# Antibody Fv mutations against a Methylocystis aldehyde dehydrogenase

Target, aldehyde dehydrogenase from Methylocystis: MSSMTIVEEANRDALTRLAGFYLFLDTRLWMEEGNIHREDGPAIVFPDGALRWFVRGREVTREVNTFFYENKWPIKTGLDSTEKLALFQARFIN

Starting Fv, with heavy chain (HC) and light chain (LC) each numbered sequentially: VH: EVQLQESGPSLVKPSQTLSLTCSVTGDSITSAFWNWIRKFPGNKLEYMGYIAYNGYIVYNPSLESRISITRDTSKNQYYLQLNSVTTEDTATYFCARDDSGSTFYYWGQGTTLTVSS VL: QAVVTQESALTTSPGETVTLTCRSSTGAVTLLTQANWVQEKPDHLFTGLIGGTNNRVPGVPARFSGSLIGDKAALTITGAQTEDEAIYFCALFIRDVFVFGGGTKLTVL

Modelled complex:
């Protein structure tokens, strides 16, 4: 598990250069090659628990929520099984 | 080639229900996200909500108690209902389509609805 | 609730570069905020230009670009054309809701 990088206003440009897991404005954030991106969960997790999903810099939150609805998966549990993760990745990643 | 066209009454009385239809050609409403947006006098836009390609619906929380979005896939149409209207609901209403992860690419021409006694 | 603010009007000339801005009352516009830009021409002709802050909609002329500048979202028209005279709205995606600005009327003289 990669360590979390803390980002503040003074160093916010660092997000465009690095990959990894960040804390920015009290928000958890996953990056890959300067893009918001995560293949196994929401790429943005707000302190209040709100979730946003990104693939290769494009926000797909509405698409993912629709996908969870179609499969009757609770949003709160996320991709909590190998089967769910595989289905998600086949639809959004691969 | 995607085209959207709003239709419905141009005048509704206060406390009644506003009902509008968006007719879609050039694409199936089972393929994208289908939105309602309104423009008030004075150039203010408000996002109202959407119905997704599989029937999943999201509403702007400010309207949630009054709004209903539905569809008829056999007619390739989706619908807006807004209950208990007031003069503050006077606006031009637009339907709009967007794709995965993106923007409001295609809009209808809009239909102006006035709420007046 | 968030208020999204844009310049009410800007004037430019053909060939000039003009930048329209979009700010939020709830704080800085950052990469956590996805900004969208739409163009309205006469007779309610709306067209999407930019999504995801900097992603040009396919078919939109290359002179349109989106970015973050300081604490604002920005739409830049590099080499403005007379047909670019229009009203430009930004929309910020904030907590699962789009919030539109009041629009900027761009005049090209």
């Amino acid at each position: 598990m990669s360590s979390m990088t803390i980002v503040e206003e003074a160093n916010r440009d660092a997000l465009t250069r690095l990959a990894g897991f960040y804390l920015f404005l009290d928000t958890r954030l996953w990056m890959e090659e300067g893009n918001i991106h995560r293949e196994d969960g929401p790429a943005i997790v707000f302190p209040d628990g709100a979730l946003r999903w990104f693939v290769r810099g494009r926000e797909v939150t509405r698409e993912v929520n629709t996908f969870f609805y179609e499969n009757k998966w609770p949003i709160k549990t996320g991709l909590d099984s190998t089967e769910k993760l595989a289905l998600f990745q086949a639809r959004f990643i691969n | 080639e995607v085209q959207l066209q709003e239709s419905g009454p141009s005048l509704v009385k206060p406390s009644q229900t506003l009902s509008l239809t968006c007719s879609v050609t050039g694409d199936s409403i089972t393929s994208a996200f289908w939105n309602w947006i309104r423009k008030f006098p004075g150039n203010k836009l408000e996002y109202m909500g959407y119905i997704a390609y599989n029937g999943y619906i999201v509403y702007n929380p400010s309207l949630e108690s009054r709004i209903s979005i539905t569809r008829d896939t056999s007619k390739n149409q989706y619908y807006l209902q807004l209950n208990s209207v007031t003069t503050e609901d006077t606006a031009t209403y637009f339907c709009a389509r967007d794709d995965s992860g993106s923007t409001f690419y295609y809009w209808g021409q809009g239909t102006t609805l006035t709420v007046s006694s | 609730q968030a208020v999204v603010t844009q310049e009410s009007a800007l004037t430019t000339s053909p060939g000039e570069t003009v930048t329209l801005t979009c700010r939020s009352s709830t704080g800085a516009v950052t990469l956590l905020t996805q900004a969208n830009w739409v163009q309205e021409k006469p007779d309610h002709l709306f067209t999407g230009l930019i999504g995801g802050t900097n992603n040009r909609v396919p078919g939109v002329p290359a002179r349109f670009s989106g970015s973050l500048i300081g604490d604002k979202a920005a739409l830049t028209i590099t080499g403005a054309q007379t047909e670019d005279e229009a009203i430009y709205f930004c929309a910020l995606f904030i907590r699962d809701v789009f919030v539109f600005g009041g629009g900027t009327k761009l005049t090209v003289l």

All structures and binding outcomes below were computed by a predictive model, not measured.

## HC Y50L, HC Y56K, LC F93N and LC R95H

In the starting design, the first parent, HC Y50 lay against target R62 and HC Y56 against target N65, T66 and Y69. LC F93 touched target E59, and LC R95 formed a salt bridge with target D48. Relative to the parent, the four mutations lowered predicted affinity. The candidate had no reliable pose, and the cost of removing three aromatic rings and a charge pair could not be apportioned.

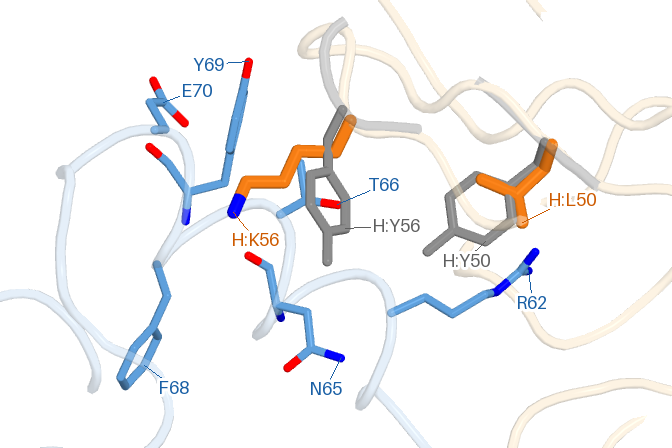
HC Y56K and Y50L overlaid on the parent's pose near target R62, N65, T66 and Y69, with old side chains gray, new ones orange and target residues blue. Only one of the repeated predictions is pictured each time, with dashes for its possible hydrogen bonds; only those that persist from model to model count as bonds in the text.

## HC D98K and LC R95H

HC D98 and LC R95 formed salt bridges with target R62 and D48, respectively. The predicted outcome was a loss of binding. No dependable pose emerged, plausibly because lysine would repel R62 and histidine is mostly uncharged.

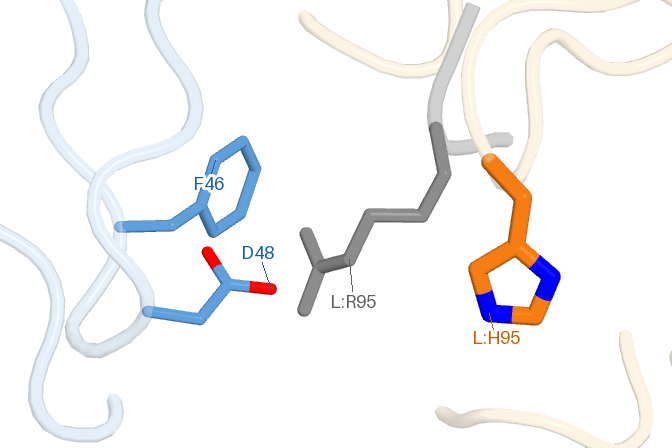
LC R95H overlaid on the parent's pose beside target F46 and D48.

## LC R95Q

This candidate changed only the LC arginine paired with target D48. Modelled recognition was poorer than in the parent, and the pose was uncertain. Glutamine is polar but neutral, suggesting that the positive charge mattered.

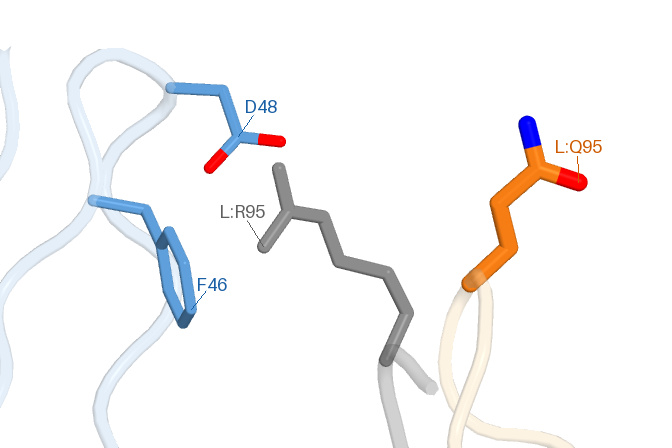
LC R95Q with target F46 and D48.

## HC D98E and LC Q34F

HC D98 paired with target R62, while LC Q34 rested on target F54. With the parent as baseline, the mutations reduced predicted affinity. The model could not place the candidate reliably, so the effects of the longer acid and the new ring remained unresolved.

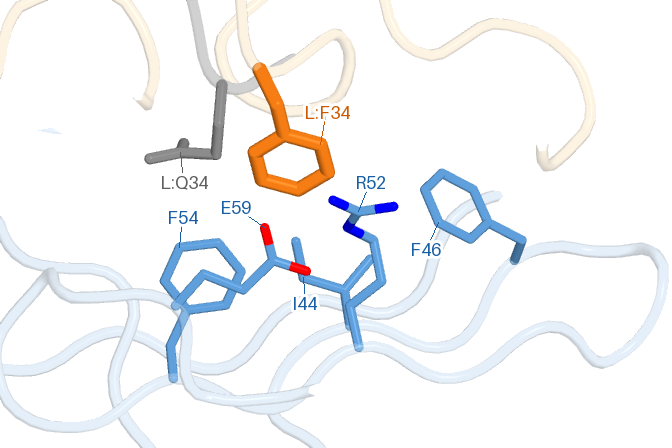
LC Q34F with target I44, F46, R52, F54 and E59.

## HC S100H and LC R95I

HC S100 hydrogen-bonded to target E63, and LC R95 bridged to target D48. The computed result was a loss of binding, without a settled pose. Losing the salt bridge again was a likely contributor, leaving the histidine's effect unknown.

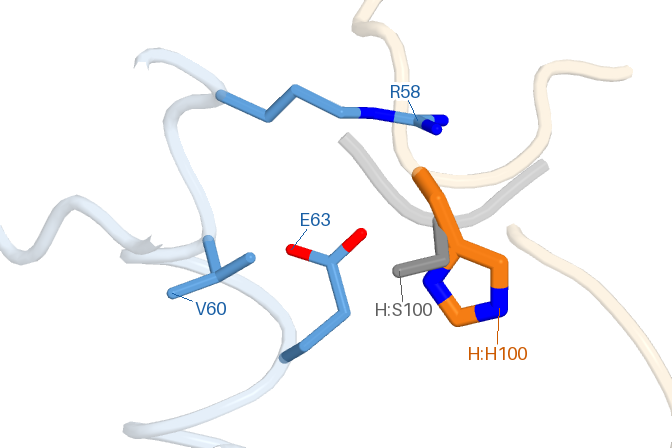
HC S100H with target R58, V60 and E63.

## LC L32R and LC F93L

LC L32 sat against target F24, T27 and I44, its backbone hydrogen-bonded to target R52; LC F93 touched target E59. Predicted recognition was poorer than in the parent. No trustworthy pose was found. Arginine may have suited the largely hydrophobic patch poorly, although neither mutation was isolated here.

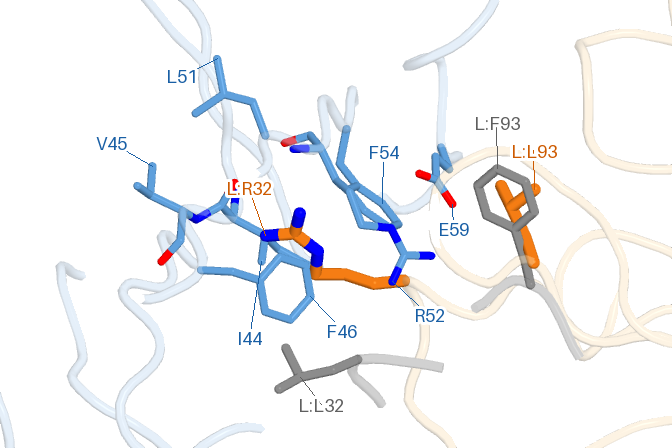
LC L32R and F93L overlaid on the parent's pose near target I44, F46, R52 and E59.

## LC T33L

LC T33, in CDR-L1, only grazed target R52. Leucine raised predicted affinity, and the candidate became the parent. The new residue made no persistent contact, but LC F93 gained target T61 and LC F98 gained target R62, while LC L31 lost target L29. The benefit may therefore have come indirectly, through repositioned loops.

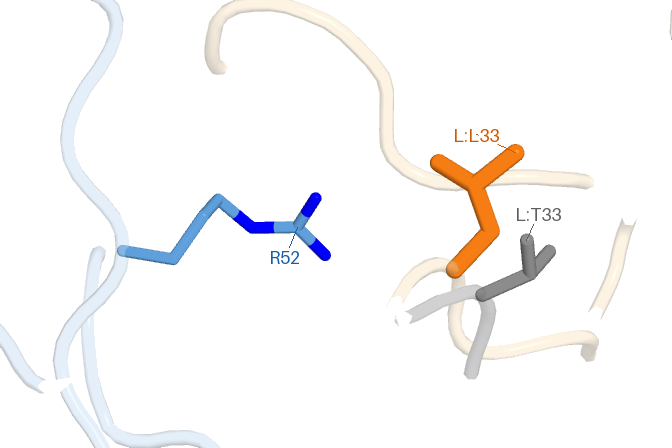
LC T33L with target R52.

## HC A52H and HC Y56S

In CDR-H2, HC A52 brushed target T66, and HC Y56 covered target N65, T66 and Y69. The predicted outcome was a large loss of binding. The pose was unreliable; serine may have been too small to cover this helix, or histidine too bulky to replace alanine.

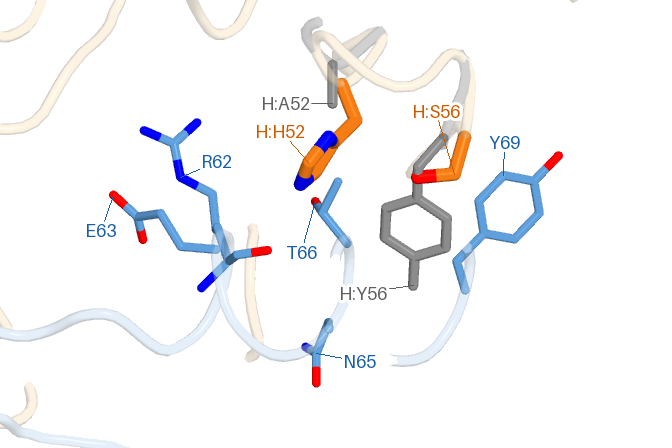
HC Y56S and A52H overlaid on the parent's pose near target N65, T66 and Y69.

## LC F93L

LC F93, in CDR-L3, now contacted target E59, T61 and R62. With leucine, modelled recognition was poorer than in the parent, and no pose was well supported. The ring apparently supplied useful packing in this particular background.

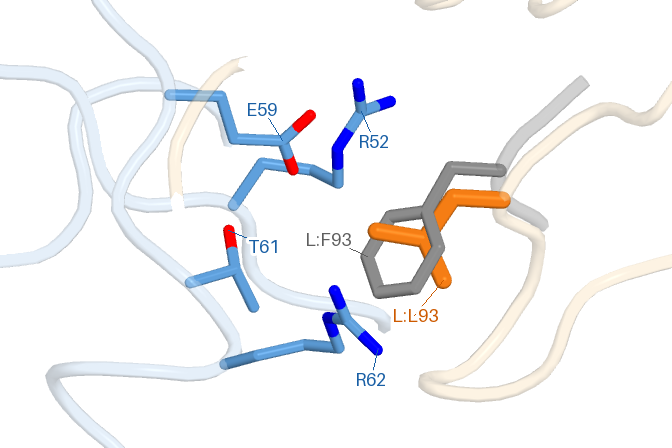
LC F93L with target R52, E59, T61 and R62.

## HC F33L, HC N54L, HC S100A and LC L33F

HC F33 lay against target R62 and E63. HC N54 hydrogen-bonded to the target T66 backbone and HC S100 to target R58, while LC L33 had no stable partner. The mutations sharply lowered predicted affinity. The candidate lacked a credible pose, possibly reflecting the combined loss of a ring and polar side chains.

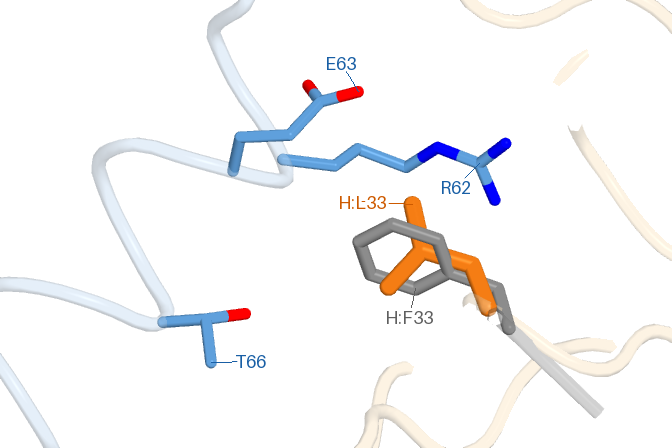
HC F33L with target R62, E63 and T66.

## HC G101D and LC L31A

HC G101 lightly touched target R58, and LC L31 packed against target L15. The computed outcome was a gain in binding, and both mutations were carried forward. Neither new residue held a consistent contact, so the contacts did not explain the gain.

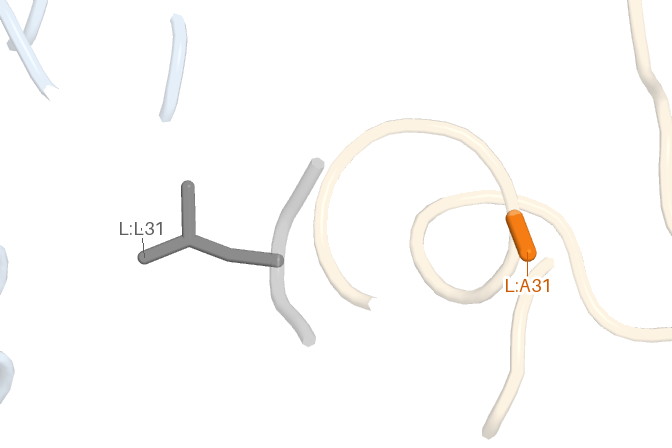
LC L31A with the old binder overlaid on the new pose and no target residue close enough to draw.

## HC Y56L and LC A28R

HC Y56 still covered target N65, T66 and Y69, and LC A28 grazed target R12. Predicted recognition was about equal to that of the parent, which was retained. HC L56 kept the same partners, suggesting that a sizeable nonpolar side chain could suffice, while LC R28 only skimmed target L25. HC F33 and Y53 gained contacts with target T66, and HC D101 paired with target R58, without net benefit.

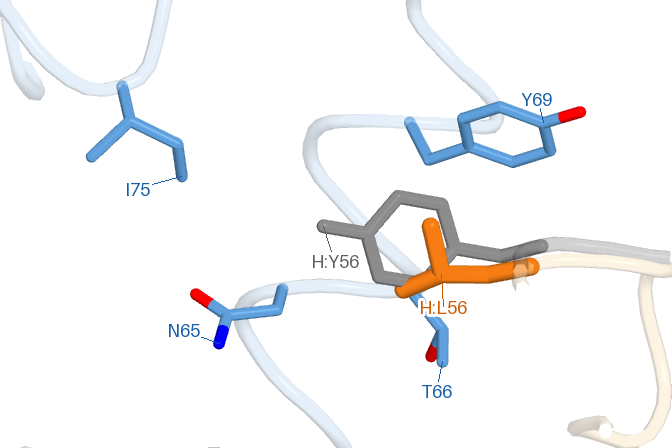
HC Y56L with target N65, T66, Y69 and I75.

## HC N54D, HC Y56K, LC L33G and LC F98L

HC N54 hydrogen-bonded to the target T66 backbone, beside the helix surface covered by HC Y56. LC L33 now touched target I36, and LC F98 touched target R62. Predicted affinity fell far below the parent baseline. No reliable pose remained, perhaps because packing was disrupted on both chains at once.

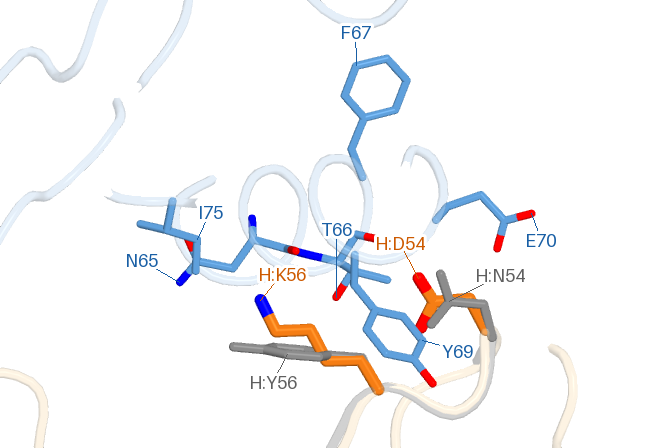
HC Y56K and N54D overlaid on the parent's pose near target N65, T66, Y69 and E70.

## HC Y50E, HC G55D, LC A28R and LC V29E

HC Y50 rested on target R62. HC G55, LC A28 and LC V29 made only glancing contact with target Y69, R12 and F24, respectively. The predicted outcome was a gain in binding, and all four mutations entered the parent.

HC E50 formed a salt bridge with R62, while HC D55 stayed marginal. LC R28 packed against target L25, F46 and P47, and LC E29 against F46. Elsewhere, HC D101 paired with target R58, HC Y53 hydrogen-bonded to target T66 and LC L33 reached target F54, although HC N54 lost its packing on T66. Better charge pairing and broader CDR-L1 coverage were plausible causes, but no mutation could be credited alone.

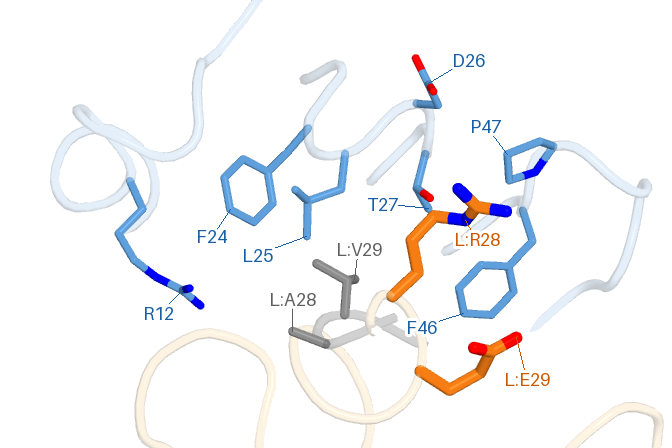
LC A28R and V29E with target F24, L25, D26, F46 and P47.

## HC F33Y and LC A31Y

HC F33 packed against target R62 and T66, and LC A31 brushed target R12 and L25. Modelled recognition was far poorer than in the parent. HC Y33 kept R62 but lost T66, and LC F93 lost target R52, although LC Y31 reached target F24 and HC S100 packed against target E63. The added hydroxyl or the extra ring may have shifted the fit.

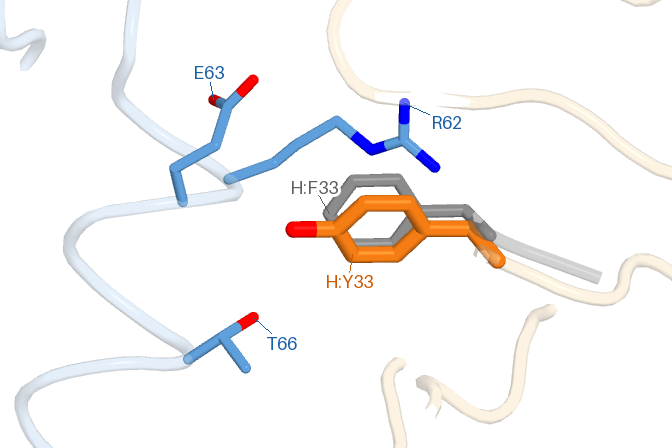
HC F33Y with target R62, E63 and T66.

## LC A31V and LC L33R

LC A31 lay at the edge of target R12 and L25, while LC L33 now nestled against target I44, F46, R52 and F54. The mutations lowered predicted affinity. LC V31 made only faint contacts. LC R33 kept F46 and formed a backbone hydrogen bond to R52, but lost I44 and F54 and brought two positive charges together. LC L32 gained F46, while LC R28 lost it and target P47. Repulsion and poorer hydrophobic packing probably contributed.

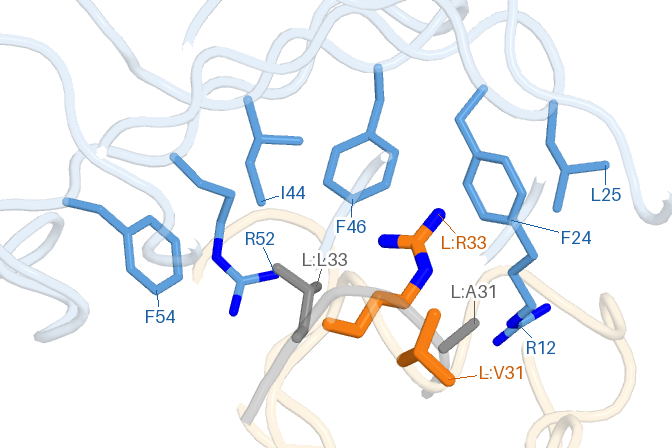
LC L33R and A31V with target R12, F24, I44, F46, R52 and F54.

## HC D98E

HC D98, in CDR-H3, still paired with target R62. The computed outcome of lengthening it was a loss of binding. Glutamate kept the salt bridge and added packing, so the contacts offered no explanation; the shorter aspartate may simply have fitted with less strain.

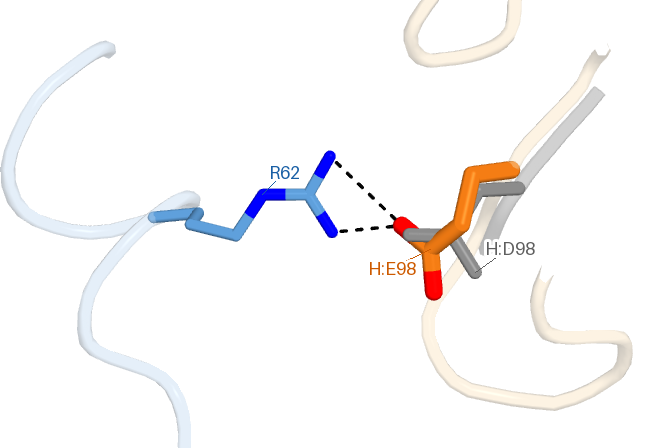
HC D98E with target R62.

## LC Q34Y and LC F93L

LC Q34 grazed target G57 and E59. LC F93 contacted target R52, T61 and R62, with a backbone hydrogen bond to R52. Predicted recognition improved over the parent, and both mutations were kept.

LC Y34 had no lasting contact, and LC L93 lost only T61. LC L32 gained target L29 and LC T53 hydrogen-bonded to the target E59 backbone, while LC R28 lost packing on target L25 and LC E29 approached the like-charged target D48. Because LC F93L alone had been unfavorable earlier, its effect likely depended on LC Q34Y or the intervening mutations.

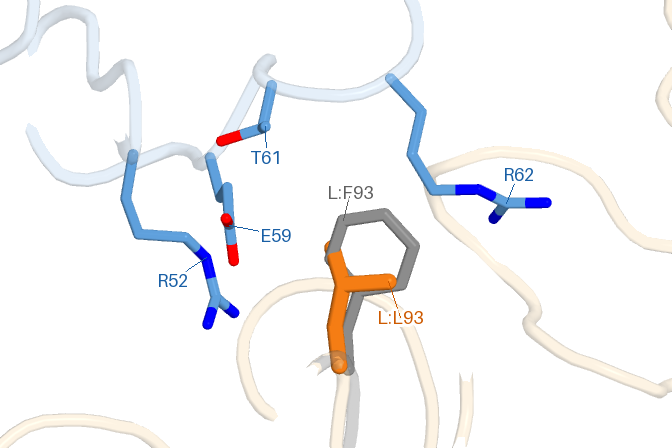
LC F93L with target R52, E59, T61 and R62.

## Final design

The last candidate was the best overall, with far better predicted binding than the start and a confidently modelled interface. It carried HC Y50E, G55D and G101D, and LC A28R, V29E, L31A, T33L, Q34Y and F93L.

Final sequence: VH: EVQLQESGPSLVKPSQTLSLTCSVTGDSITSAFWNWIRKFPGNKLEYMGEIAYNDYIVYNPSLESRISITRDTSKNQYYLQLNSVTTEDTATYFCARDDSDSTFYYWGQGTTLTVSS VL: QAVVTQESALTTSPGETVTLTCRSSTGRETALLYANWVQEKPDHLFTGLIGGTNNRVPGVPARFSGSLIGDKAALTITGAQTEDEAIYFCALLIRDVFVFGGGTKLTVL

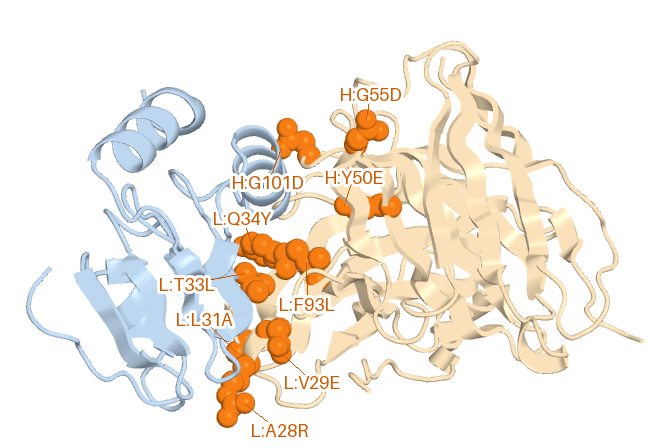
The final complex, with the target pale blue, the binder pale orange and side chains that differ from the start as orange spheres.

## What the predictions favored

The predictions favored complementary charges: HC E50 and D98 against target R62, HC D101 against target R58, and LC R95 and R28 against target D48 and D26. Single mutations supported arginine at LC 95 and aspartate over glutamate at HC 98; most other preferences rested on combined changes.

Along the target helix from R62 to Y69, the best design used phenylalanine at HC 33, a large uncharged residue at HC 56, and hydrogen bonds from HC Y53, N54 and S100. LC F98 and L93 also packed against R62. Leucines at LC 32 and 33 covered the hydrophobic surface of target F24, L29, I44, F46 and F54, with a small alanine at LC 31.

The predictions argued against arginine at LC 32 or 33, lysine at HC 98, lysine or serine at HC 56, and tyrosines together at HC 33 and LC 31. They also cautioned against assuming that a mutation such as LC F93L behaves alike in every background.